# Mutating a nanobody against Gloeobacter violaceus ribonuclease 3

Target, the RNase III domain of ribonuclease 3: LRRFAARFALSEPEALSWELLHRALIHPSWSAQEGGEDNDRLEFLGDEILRLLAAEFLYRADPELTVGEMTAVRSVLVSDVALAELAEGYDLGEFLVVGRSASGDERGRITRLADGFEAVIGALYLSTG

Starting nanobody (VHH): QVQLQESGGGLVQPGGSLRLSCAASGFTFEGSLVSWVRQAPGEGREWVSSIIWSRGYTYYADSVKGRFTIARDNVKNTLYLLMDSLKSDDTAVYYCARIDLLEFSPLSWGQGTQVTVSS

A model of the two together, with the target as the first chain:
Amino acid sequence: LRRFAARFALSEPEALSWELLHRALIHPSWSAQEGGEDNDRLEFLGDEILRLLAAEFLYRADPELTVGEMTAVRSVLVSDVALAELAEGYDLGEFLVVGRSASGDERGRITRLADGFEAVIGALYLSTG
Amino acid sequence: QVQLQESGGGLVQPGGSLRLSCAASGFTFEGSLVSWVRQAPGEGREWVSSIIWSRGYTYYADSVKGRFTIARDNVKNTLYLLMDSLKSDDTAVYYCARIDLLEFSPLSWGQGTQVTVSS
Repeated sequence: LRRFAARFALSEPEALSWELLHRALIHPSWSAQEGGEDNDRLEFLGDEILRLLAAEFLYRADPELTVGEMTAVRSVLVSDVALAELAEGYDLGEFLVVGRSASGDERGRITRLADGFEAVIGALYLSTG
Repeated sequence: QVQLQESGGGLVQPGGSLRLSCAASGFTFEGSLVSWVRQAPGEGREWVSSIIWSRGYTYYADSVKGRFTIARDNVKNTLYLLMDSLKSDDTAVYYCARIDLLEFSPLSWGQGTQVTVSS
């Protein structure tokens, strides 16, 4: 867990809520089998935060970007595939806790990685917020 | 320092084909979202296509879907746009642009290459 967190929080590691970060890594397939909390609510929050951050980034990146350009690029930046690629860059898959039946499907794996990444973003936001 | 250079533009008849290239120097495209954007005379810029470099997933504007193909070459660190079935509406300066996904660094632009489709 700490190895994973070090990849995200180099600038402000003291602000991290380790409990929220741990929760972000628990997929609903695990909690459905074992009980307890999972990343579902953090994923919901993280989805909105990522959309905001992508829009803010694009707004600041070039004042001459058109709204059409911003909309198109944002949709790619927050797509499940893009988020799964980001998640793999941080080795998120090594840290996700998933239920027994969920571990074999590649299409489902992309979705789980994307959801986990959104949940981690949600946890980081609440920790630093 | 960070430089993108487009090439491959030119004059072509309707229905023709061109291949554009965008070479990077001073950095690698790995970990980036790389895009083609075009600007017709007197108009605003229009997004054309994007690729997520690491896994090669591609995205296209509806206006070019099925006619254009975005592609990468990891060895040459070069982005391509293969344009088929060209129309006069495709006449524009084509730019490549890059975003580092992990750092969200400033957007990098190339200088552009002119594509003219006329009979």

The modelled site was mostly helical. It included the target's nonpolar F57, A61, V76, L77, V81, L86 and I110, along with its acidic D62, E69, E85 and E88. Residues are numbered sequentially along each chain, not by an antibody scheme, and all mutations were in the binder. Every structure and outcome here was predicted by computation, and none was tested experimentally.

## Round 1: Y57W

Y57W lost on predicted binding to the starting design, which remained the running best. Neither sequence could be placed reliably on the target, so contacts could not explain the cost of the larger CDR2 ring.

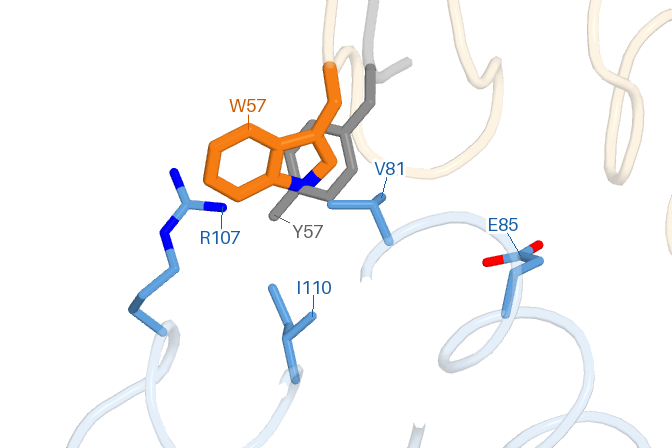
Y57W near target V81, E85, R107 and I110, with the old side chain gray, the new one orange and target residues blue. Dashes in these pictures mark polar contacts in a single prediction; the text goes by what most predictions agree on, which may be fewer bonds.

## Round 2: L107I

Owing to L107I, the modelled complex strengthened. The binder now took a definite position, with I107 of CDR3 resting against target A61. Branching closer to the backbone may have steadied the loop, although there was no reliable earlier structure for comparison. The variant became the running best.

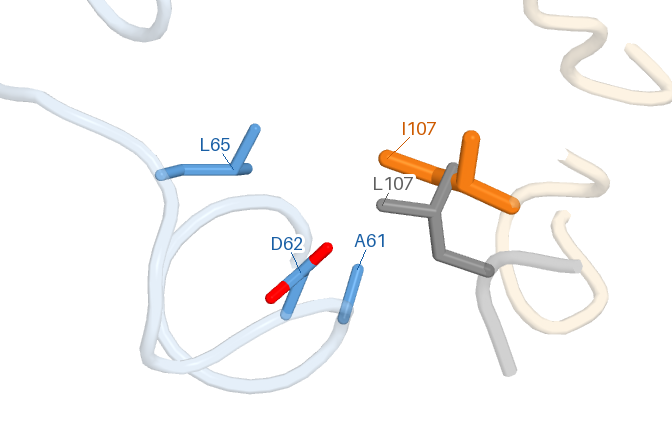
L107I beside target A61, D62 and L65.

## Round 3: F104L

Under F104L, predicted affinity hardly moved. In CDR3, F104 had reached target F57, L77 and L86, whereas the smaller leucine met only F57. Binder R55 also lost its salt bridge to target E85. The contacts did not explain why these losses were tolerated, and F104 stayed.

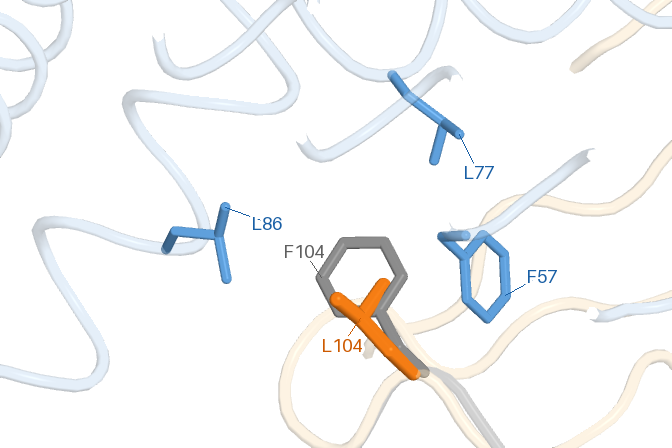
F104L with target F57, L77 and L86.

## Round 4: R55Y

Predicted binding after R55Y was stronger. In CDR2, R55 had formed salt bridges with target E85, E88 and E106, but lay near the target's positively charged R109. Tyrosine kept the packing against target V81 and I110 and extended it to A84 and E85. Broader packing and relief from repulsion probably outweighed the lost salt bridges, which often contribute little when exposed to water. R55Y was carried forward.

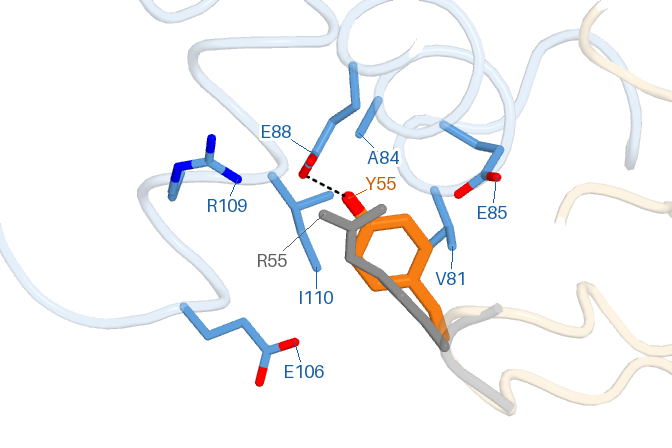
R55Y among target V81, A84, E85, E88, E106, R109 and I110.

## Round 5: Y55L

Given Y55L, the variant was expected to fall short of the running best in binding. Leucine still met target V81 and I110 but gave up A84 and E85, suggesting that it covered too little of this patch. New contacts elsewhere, including a hydrogen bond from binder Y59 to target S79, did not compensate.

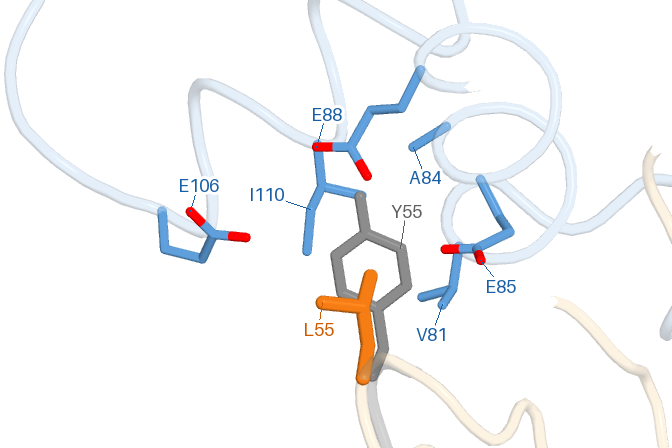
Y55L near target V81, A84, E85 and I110.

## Round 6: I52Y

Once I52Y was in the sequence, predicted affinity was far lower. I52 of CDR2 had nestled against target V76, V81 and A82, but with tyrosine the binder could no longer be placed reliably. The ring was probably too bulky for that space.

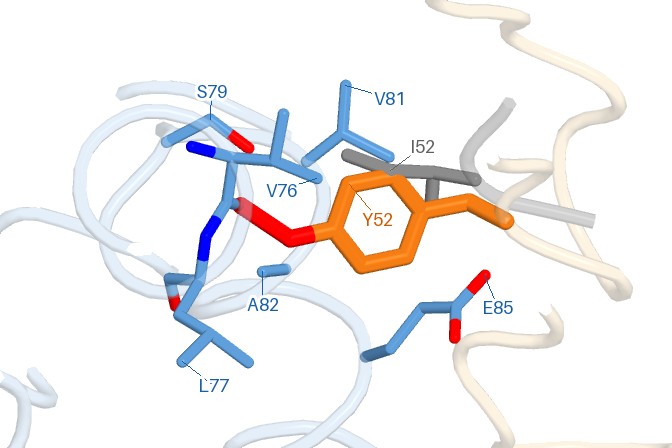
I52Y with target V76, V81 and A82.

## Round 7: Y55R + S105D

Comparing Y55R + S105D with the running best gave the latter the advantage in predicted binding. Arginine paired with target E88 and E106, but lost packing on A84 and E85 and again approached R109. CDR3 position 105 only grazed target F57, before and after. The binder framework also lost links from R45 to target E69 and from W109 to target D62. This round could not apportion the cost between the mutations.

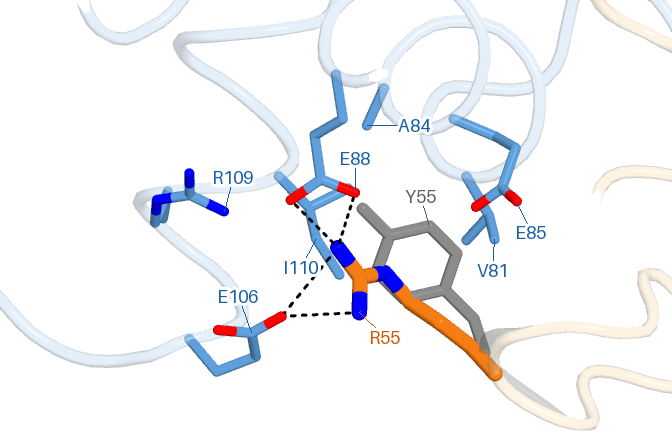
Y55R near target E88, E106 and R109.

## Round 8: S50E

With S50E, the modelled complex stayed about as stable as before. S50 of CDR2 had brushed target V76, and glutamate made similarly light contact with V73 and V76. Gains and losses elsewhere may have cancelled: binder W47, for example, left target A72 for V73 and a hydrogen bond to E69. S50 was retained.

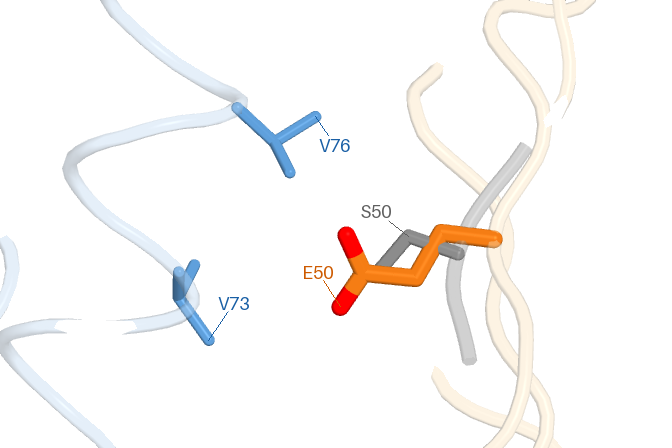
S50E beside target V73 and V76.

## Round 9: Y59A

Under Y59A, computed affinity moved downward. The CDR2 tyrosine had lain against target V76, which alanine scarcely reached, and binder Y55 lost contact with target A84. A methyl group apparently could not replace the ring's packing surface.

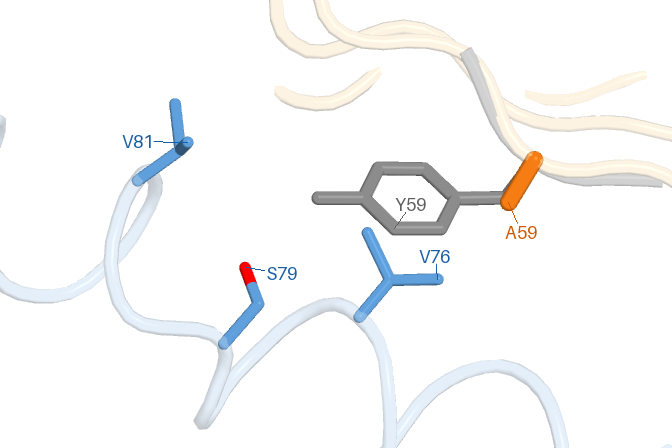
Y59A with target V76, S79 and V81.

## Round 10: L102H + F104M

Predicted binding after L102H + F104M was much stronger. In CDR3, L102 had only skimmed target E85, G89 and Y90. Histidine packed against E85 and G89 and hydrogen-bonded to both the side chain and backbone of E85. M104 preserved phenylalanine's contacts with target F57 and L86, while binder Y59 gained a hydrogen bond to target S79.

Histidine's polar ring offered a plausible explanation, but neither mutation was tried alone. Both entered the running best.

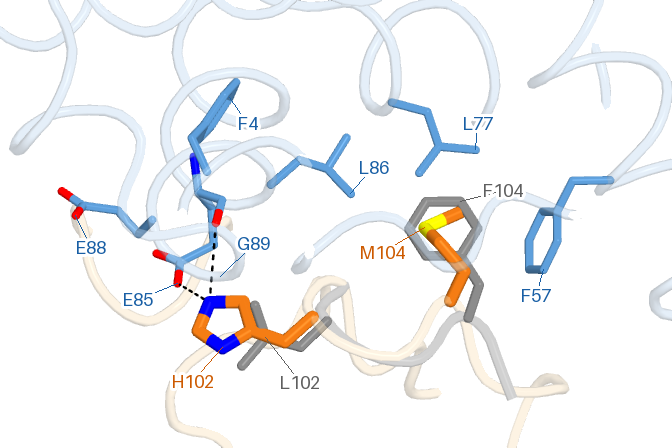
L102H + F104M among target F57, E85, L86 and G89.

## Round 11: Y55M

Given Y55M, the variant was expected to bind less well than the running best. Methionine matched tyrosine's contacts with target V81, A84, E85 and I110, but lacked the hydrogen bond that Y55 now made to target E88. Binder R45 also lost its salt bridge to target D62. The result suggested that the hydroxyl mattered alongside packing.

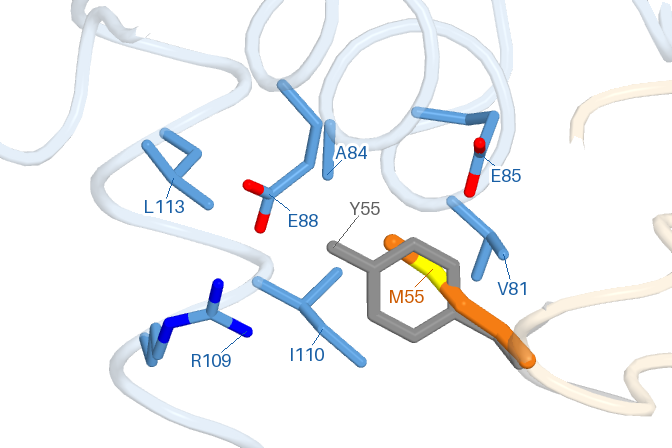
Y55M near target V81, A84, E85, E88 and I110.

## Round 12: S54F

Once S54F was present, computed affinity was lower. The CDR2 serine had hydrogen-bonded to target E85, whereas phenylalanine, lacking a side-chain donor, made only glancing contact. Links from binder R45 to target D62 and binder Y59 to target S79 also disappeared. A small polar residue seemed better suited to the carboxylate.

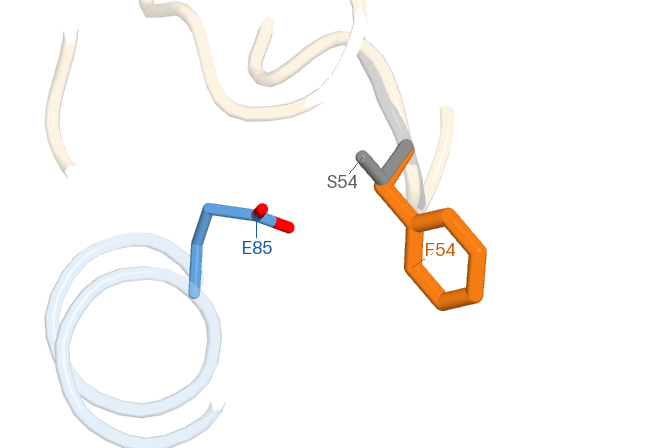
S54F beside target E85.

## Round 13: Y55R

Between Y55R and the running best, predicted binding favored the running best. Arginine restored salt bridges to target E85, E88 and E106, but again packed less widely and sat near target R109. Binder Y57 and H102 lost their packing on target I110 and G89, respectively. Tested alone, this reversal supported the interpretation of round 4.

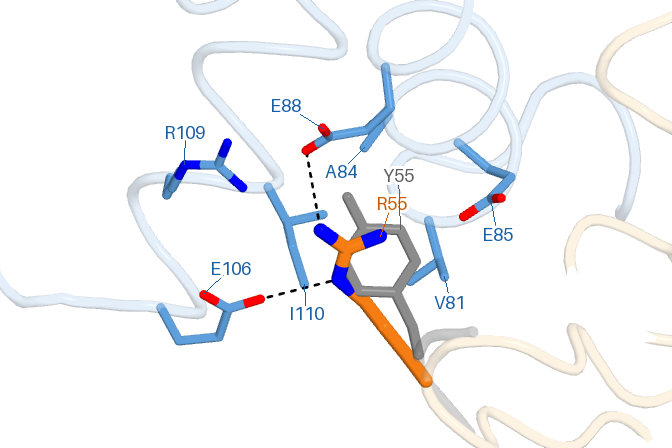
Y55R among target E85, E88, E106 and R109.

## Round 14: L101W

Owing to L101W, the modelled complex weakened sharply. L101 of CDR3 had sat against target A82, E85 and L86. Tryptophan instead reached target L53, A54, F57, L77 and L86 and hydrogen-bonded to the L77 backbone. Meanwhile, binder R45, S54 and Y55 lost their polar links to target D62, E85 and E88, respectively. Accommodating the large ring probably disturbed the surrounding interface.

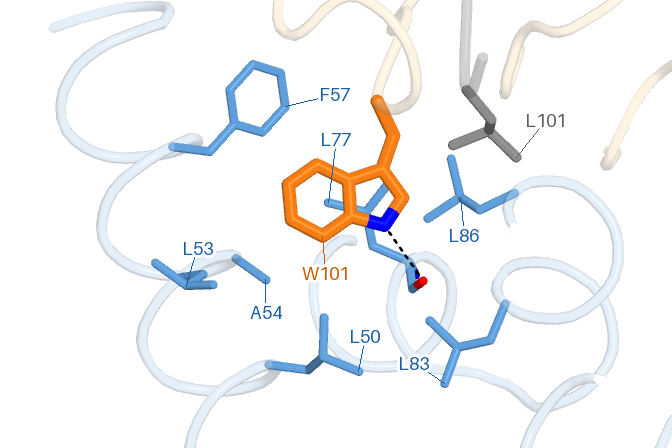
L101W with target L53, A54, F57, L77 and L86.

## Round 15: L33Y + H102S

Under L33Y + H102S, predicted affinity fell steeply. L33 of CDR1 had covered target V76 and L77, and binder H102 had hydrogen-bonded to target E85, but the variant had no dependable placement. Crowding by tyrosine, the shorter reach of serine, or both could have been responsible.

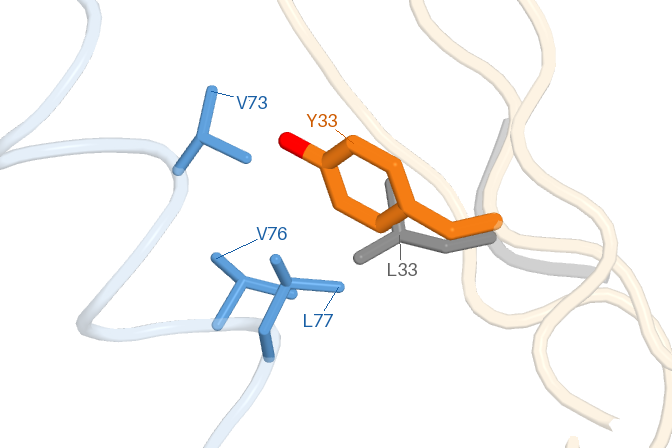
L33Y near target V73, V76 and L77.

## Round 16: D100N + H102F

Computed binding after D100N + H102F was weaker. Neither residue at CDR3 position 100 made lasting contact with the target. F102 spread over target E85, L86, G89 and Y90 but could not reproduce histidine's hydrogen bonds, and binder Y59 and W109 lost theirs too. Extra packing seemed a poor substitute, although an indirect effect of D100N remained possible.

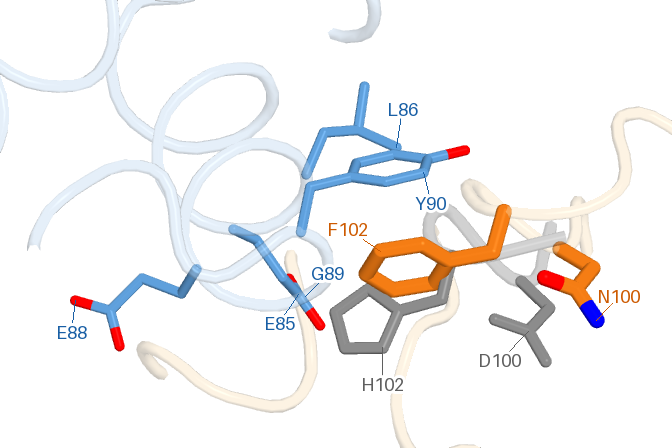
D100N + H102F with target E85, L86, G89 and Y90.

## Round 17: S50V

Given S50V, the variant was expected to roughly equal the running best in binding. Serine by now packed against target V76, and valine did the same. Binder W47 shifted its contacts as in round 8, again without apparent benefit, so S50 stayed.

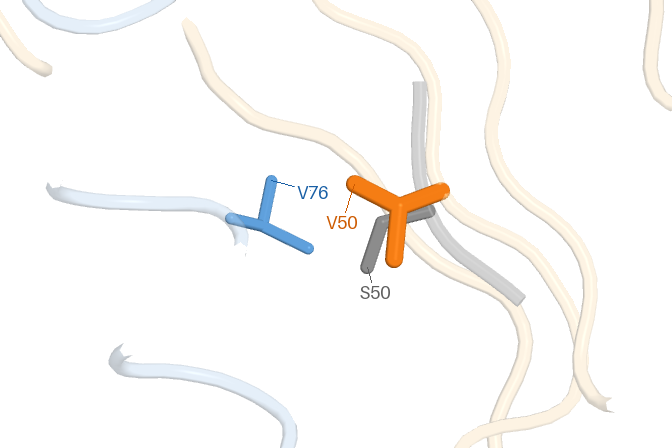
S50V beside target V76.

## The final design: R55Y + L102H + F104M + L107I

The best sequence overall was: QVQLQESGGGLVQPGGSLRLSCAASGFTFEGSLVSWVRQAPGEGREWVSSIIWSYGYTYYADSVKGRFTIARDNVKNTLYLLMDSLKSDDTAVYYCARIDLHEMSPISWGQGTQVTVSS

Its predicted binding was far better than that of the starting design, although confidence in the modelled interface was only moderate.

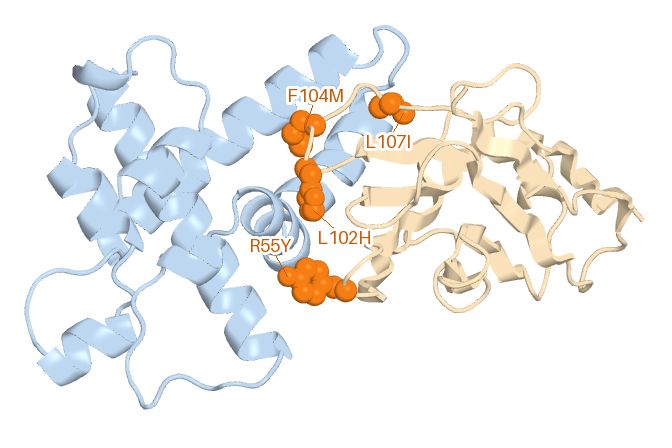
The whole final complex, with the target pale blue, the binder pale orange and the side chains of R55Y + L102H + F104M + L107I as orange spheres.

## What this target wants from a binder

The predictions favored uncharged hydrogen-bonding side chains along the target's acidic helix: binder S54 and H102 at target E85, and binder Y55 at target E88, with its ring also covering V81, A84 and I110. The evidence for H102 came only from paired mutations. In the binder framework, R45 paired with target D62 and E69, and W109 hydrogen-bonded to D62.

On the nonpolar surface, they favored medium-sized hydrophobic residues. Binder L33 met target V76 and L77, I52 met V81 and A82, L101 met A82 and L86, M104 met F57 and L86, and I107 met A61. Binder Y57 and Y59 added aromatic packing on target V81 and V76, respectively, while position 50 tolerated serine, glutamate or valine.

The predictions argued most strongly against large rings at binder positions 52 and 101. They also disfavored arginine near target R109, trimming binder Y59 to alanine, and trading hydrogen bonds to target E85 or E88 for nonpolar side chains.